# Fitting an antibody to the surface of LsrG

How does an antibody grip a surface that is oily in some places and charged in others? Our target, the bacterial autoinducer 2-degrading protein LsrG, poses that problem. The site spreads over helices, loops and a strand, mixing hydrophobic side chains with lysines and glutamates. Covering the former can pay, while burying the latter without a partner usually costs.

The target sequence: MFGILFRIEAQPGKYQELVDFMKWDGKVCRDQEPGTLRFEFYRDPKDENALYVYEAYRDTQAFEAHKNNAPFQRWISGLQAELGTNLKILFRGEAAWSPED

The starting antibody Fv: VH: DVQLQESGPSLVKPSQTLSLTCSVTGDSITSDSWSWIRKFPGNRLEYMGYVSYSGSTYYNPSLKSRISITRDTSKNQYYLDLNSVTTEDTATYYCANMALDYWGQGTLVTVSA VL: DIVLTQSPATLSVTPGNSVSLSCRASQSIEFFLHWYQQKSHESPRLLIKAADIRVSGIPSRFSGSGSGTDFTLSINSVETEDFGMYFCQQAFSLPFTFGGGTKLEIK

The two are predicted to dock like this:
């Protein structure tokens, strides 16, 4: 199990579209990706134009499945830069412990 | 599936406006965002900008004061206007979707006195 | 703007041999890197997206690897139809930018 946390700011006037994208990605994760264990995003309390996004995957095979789905494909092909800016990975790492071990 | 075709003049005089049309077939232009890219002599590629599915635009800052990208949803076409061209704007111009996986064939535009 | 530096500028190879093409970014672009092939008088053809995802219909001899700033396109057992220009492109930050290209030519 590994997790990824990143922060992203919305492009001018794109905050709601960025939120709508994240909801779409989250719904695909829930409905089609049993190996995507978490997909959650949070408002930045210090910047109303920014989001924190947390993702957790069972293993690398689960992440490969996520990469094959439409939200990820749209994200990497240009939508990330169309909707967001200043993307920063805050951490990426393996779980130190999980209650499902 | 999606096909793109550039059309417009192959020769433009310095200081004039370069105007190109991209005709899109196989999908509605409201279902994607659409880009212009150019390739200079010497194989340098430059991303020029896009018009989004909602009609908003992005322009490369290097071209910001000279470039306009518009669309006509009833004709399923989008357009490039580049003002005040110089010989340095001589390039092959491509239209493409936002993902840059569907490209037109390209049209060479020469800027010459 | 994010600068992509491709090396080598020209790569001469005998068909049947394998090659690797390099693309380096001036800052981290995570995995937002795409690879294109362009033959003379043709438009660019997308080969690899997101550093390592081969596009449907692209031969399995093409593969991509890397993340962050260093990326590689590998062609196993080069075929005669593979000769031409290869470009990397980043989709991390606007404006999108392209590398200067690598010309793959027959030795």

Numbering runs sequentially along each chain. Antibody residues carry VH or VL, and unprefixed residues are the target's. All the structures and binding effects we discuss come from prediction, with nothing measured at the bench. Each step edits the best design so far, which we call the template.

## 1. VH S52R/M98F

We begin with VH S52R/M98F, and the pair ranks higher than the start. In CDR-H2, the serine only grazes E82, whereas the arginine forms salt bridges with E82 and E17, despite lying near the positive K14. In CDR-H3, the phenylalanine keeps methionine's contact with G78 but gives up E82. Nearby, VH Y50 gains a hydrogen bond to E82, while VH S33, Y53 and S56 lose theirs to the target.

Charge pairing may help, as may a flat ring against glycine, but we cannot divide the credit. Both edits enter the template.

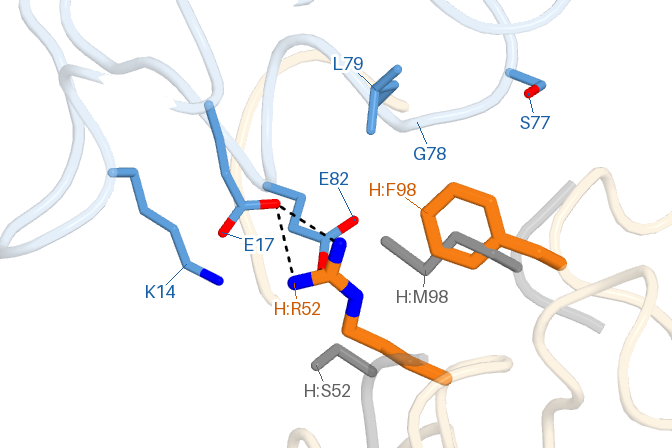
VH S52R/M98F near K14, E17, G78 and E82, with old side chains in gray, new ones in orange and target residues in blue. The close-ups each come from a single predicted structure, whose polar contacts are dashed; some don't hold up in repeat predictions, and the text doesn't count them.

## 2. VL D52G

VL D52G is computed to be unfavorable. The CDR-L2 aspartate forms a salt bridge with K67, and glycine makes no lasting contact. VL F31 also leaves I89. The missing charge pair is a plausible cause, though glycine may loosen the loop too. We keep the aspartate.

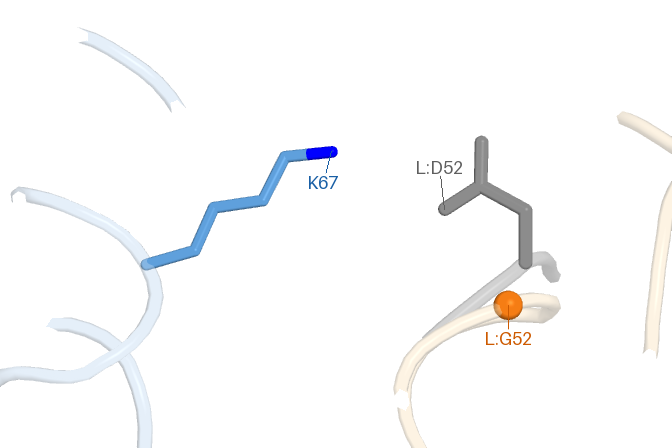
VL D52G beside K67.

## 3. VL I53M/V55E

With VL I53M/V55E, the ranking is essentially unchanged. The CDR-L2 isoleucine rests against K67, and the longer methionine reaches F72 as well. Neither residue at VL 55 holds on to the target. The added contact may be worth little, or the glutamate may offset it. The template stays.

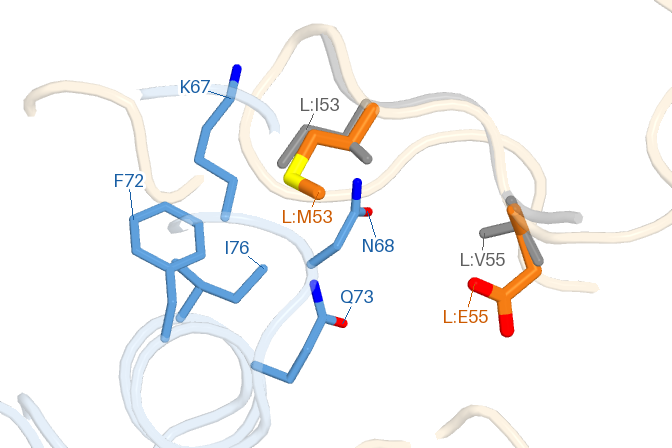
VL I53M/V55E with K67, F72 and I76.

## 4. VL F92I

The predicted effect of VL F92I is negative. In CDR-L3, the phenylalanine lies against L87 while its backbone hydrogen-bonds to Q80. Isoleucine loses both interactions and merely brushes Q80 and A81. VL E30 picks up contact with L87, apparently without compensating. A short, branched side chain seems a poor substitute for the ring, so phenylalanine remains.

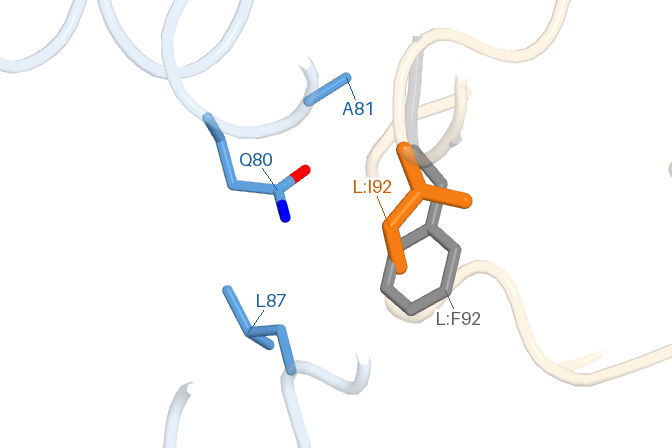
VL F92I with Q80, A81 and L87.

## 5. VL F96Q

VL F96Q ranks far lower than the template. This CDR-L3 ring covers G78, and the glutamine finds no steady partner. New contacts from VH F98 to S77 and from VL H34 to I76 do not rescue it.

Why might this matter so much? Glycine has no side chain, so it leaves a patch of backbone that a ring can lie against. A flexible, polar amide probably covers it poorly. We discard the edit.

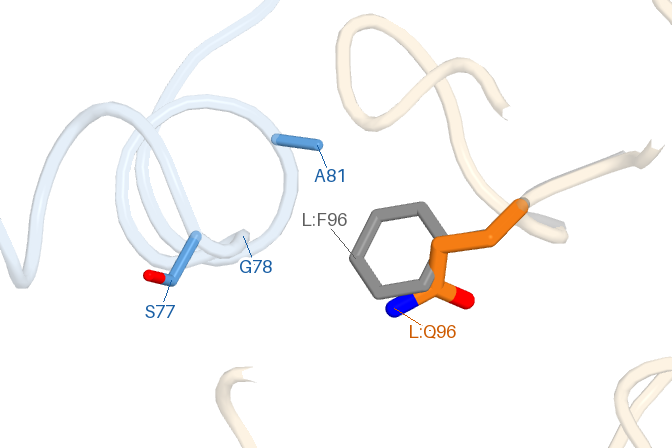
VL F96Q with S77, G78 and A81.

## 6. VL F92L

With VL F92L, the design is predicted to bind much more weakly. Leucine preserves the backbone hydrogen bond to Q80 but loses L87. Elsewhere, VH Y50 loses its bond to E82 and VL F31 leaves I89, although VL F96 gains A81.

So the Q80 bond is not enough. Both aliphatic replacements miss L87, which suggests that the ring's reach matters, though it does not explain why leucine fares worse than isoleucine. The template is unchanged.

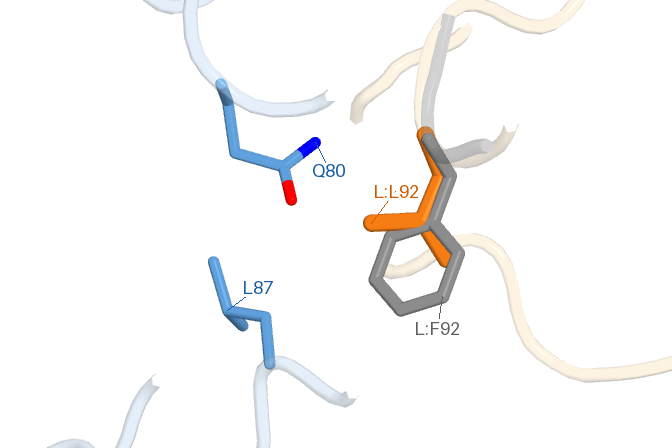
VL F92L with Q80 and L87.

## 7. VH R52S and VL S93Q

Together, VH R52S and VL S93Q rank worse. Returning to serine removes the salt bridges to E17 and E82. VH Y50 loses its bond to E82, while VH Y53 regains one to E17. In CDR-L3, glutamine skims A81 just as serine does. The lost bridges are a tempting explanation, but the glutamine could be responsible too. Neither edit is kept.

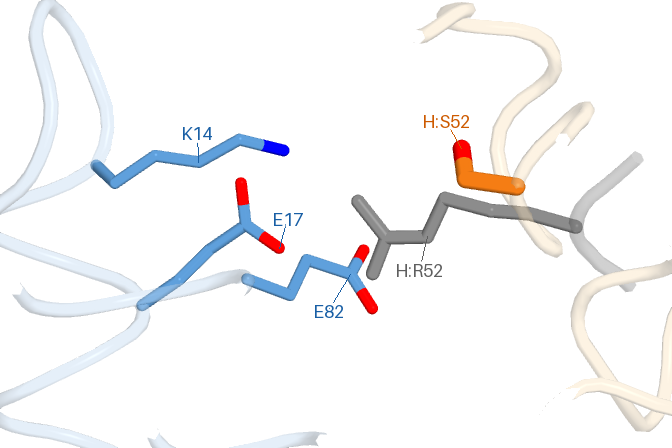
VH R52S with K14, E17 and E82.

## 8. VH S33H and VL I53M

Combining VH S33H with VL I53M is computed to be favorable. In CDR-H1, the serine has no stable contact in the template, and the longer histidine hydrogen-bonds to E82. The methionine again adds F72 to its contact with K67. Meanwhile, VH R52 lets go of E17.

The same methionine brought no net gain in step 3, which points toward histidine as a useful donor to the carboxylate, although neither edit is tested alone. Both join the template.

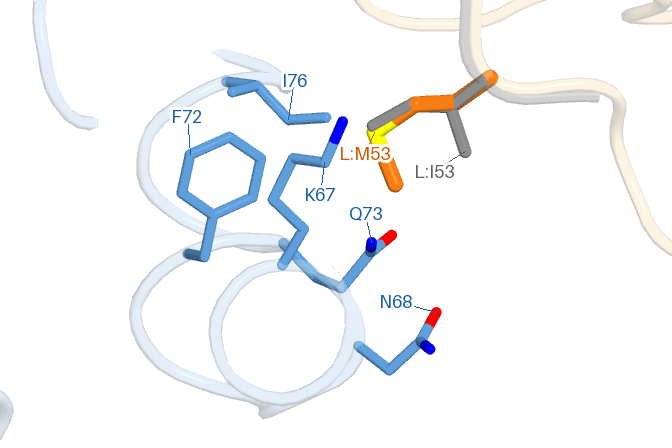
VL I53M with K67, F72 and I76.

## 9. VH R52S

Now VH R52S comes alone, and it ranks about level with the template. The salt bridge to E82 disappears, as does the bond from VH Y50, but so does the close approach of two positive charges at K14.

The arginine is therefore dispensable in this setting, perhaps because VH H33 now serves E82. That also cautions us against blaming step 7 on the serine alone. With nothing gained, arginine stays.

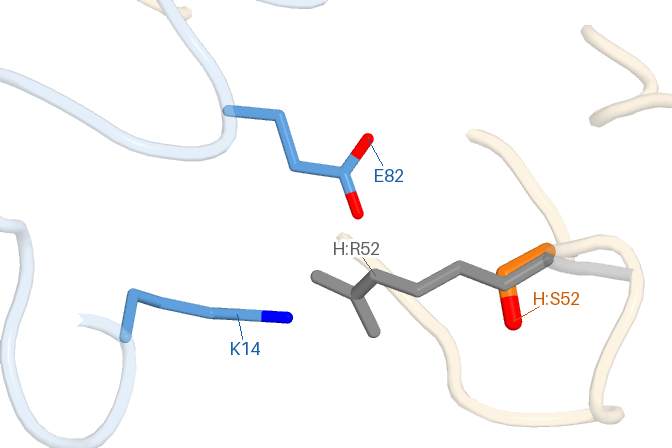
VH R52S with K14 and E82.

## 10. VH F98R and VL S93Q

For VH F98R with VL S93Q, the predicted effect is negative. Arginine trades the ring's contact with G78 for a salt bridge to E82, and the glutamine again only skims A81. VH R52 recovers E17, while VH Y50 loses its bond to E82.

Extra salt bridges thus guarantee nothing. Uncovering G78 may be the cost, but VL S93Q has now appeared in two lower-ranked pairs and is also suspect. We take neither.

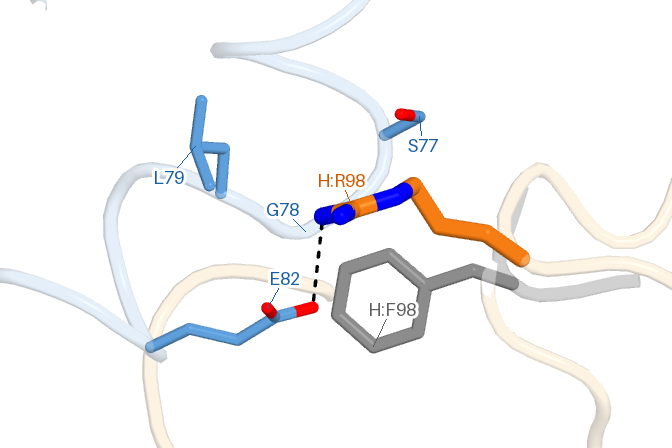
VH F98R with G78 and E82.

## 11. VL M53L/F92L

VL M53L/F92L ranks lower. Leucine at VL 53 keeps K67 but falls short of F72, and leucine at VL 92 once more loses L87. Step 6 makes the second edit the likelier culprit, leaving the first one's effect uncertain. The template stands.

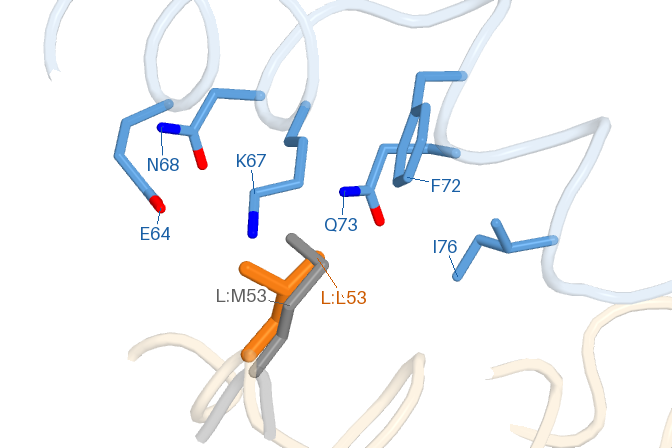
VL M53L with K67, F72 and I76.

## 12. VL F31W/L94M

VL F31W/L94M ranks far worse. In CDR-L1, the phenylalanine spans F72, I76 and I89, whereas tryptophan holds only I89, and neighboring VL F32 loses L87. In CDR-L3, methionine touches A81 as leucine does. The larger ring probably fits this hydrophobic patch badly, although we cannot clear the methionine. Both edits are dropped.

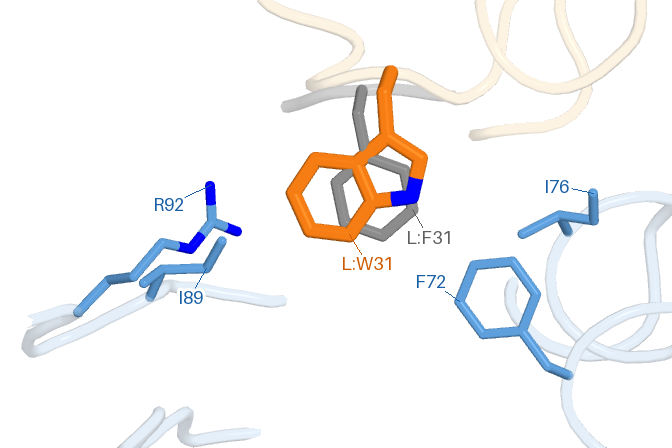
VL F31W with F72, I76 and I89.

## 13. VL E30I/S93G

The predicted effect of VL E30I/S93G is roughly neutral. In CDR-L1, isoleucine keeps glutamate's contact with I89 and adds L87. Glycine, like serine, hardly meets A81. However, VL F31 loses I89, VL F32 loses L87, and VH H33 loses its bond to E82. Contacts seem to be redistributed without net benefit, and we keep the template.

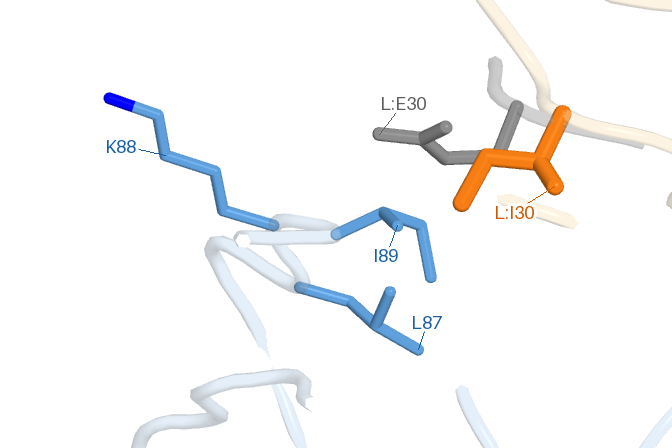
VL E30I with L87, K88 and I89.

## 14. VH F98I and VL L94K

The pairing of VH F98I and VL L94K is computed to be unfavorable. Isoleucine leaves G78 and just grazes S77, while lysine retains leucine's contact with A81 without finding a salt bridge. VL F96 also comes off G78, and VH H33 loses E82. Losing both rings from the glycine could explain the result, as could an unpaired charge. Neither edit carries forward.

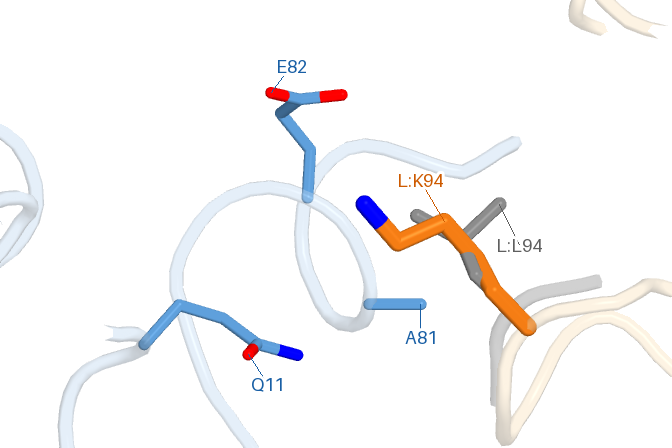
VL L94K with Q11, A81 and E82.

## 15. VL F92Y

With VL F92Y, the design is predicted to bind more tightly. Tyrosine keeps the ring against L87, restores the backbone hydrogen bond to Q80 that this template lacks, and adds a hydrogen bond to the backbone of L87, presumably through its hydroxyl. It appears to preserve the fit while adding a polar anchor. The edit enters the template.

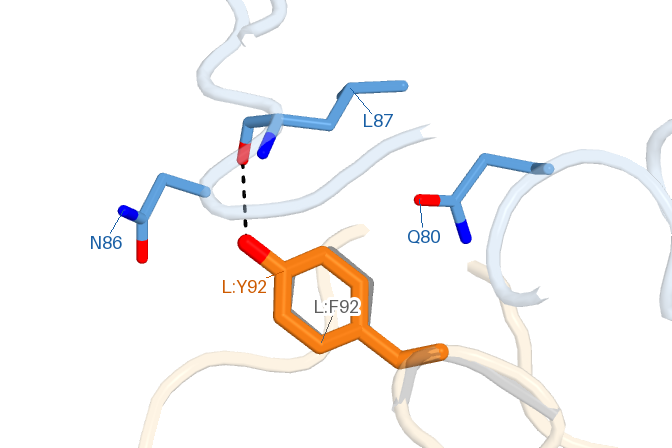
VL F92Y with Q80, N86 and L87.

## What this surface asks for

The best design overall carries VH S33H/S52R/M98F and VL I53M/F92Y. It ranks far higher than the start, and its interface is predicted with confidence.

Its sequence: VH: DVQLQESGPSLVKPSQTLSLTCSVTGDSITSDHWSWIRKFPGNRLEYMGYVRYSGSTYYNPSLKSRISITRDTSKNQYYLDLNSVTTEDTATYYCANFALDYWGQGTLVTVSA VL: DIVLTQSPATLSVTPGNSVSLSCRASQSIEFFLHWYQQKSHESPRLLIKAADMRVSGIPSRFSGSGSGTDFTLSINSVETEDFGMYFCQQAYSLPFTFGGGTKLEIK

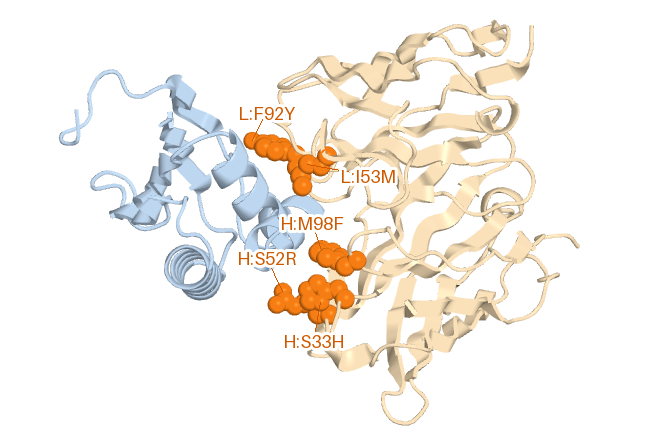
The whole final complex, with the target in pale blue, the antibody in pale orange and side chains that differ from the start as orange spheres.

The predictions favor aromatic rings of the right size. Single edits give the clearest support for tyrosine at VL 92, against L87, and phenylalanine at VL 96, over G78. Paired edits suggest keeping phenylalanine at VH 98, also over G78, and at VL 31, across F72, I76 and I89. VL F32, never edited, covers W75, I76, Q80 and L87, while VL M53 reaches K67 and F72.

Among the polar positions, the predictions favor hydrogen-bond donors around E82, supplied by VH H33 and Y50, with VH R52 apparently optional once the histidine is present. Aspartate is preferred to glycine at VL 52, although its bridge to K67 is not among the final contacts.

They argue against aliphatic residues at VL 92 and glutamine at VL 96. More tentatively, they discourage tryptophan at VL 31, glutamine at VL 93, and giving up the ring at VH 98, even for a salt bridge.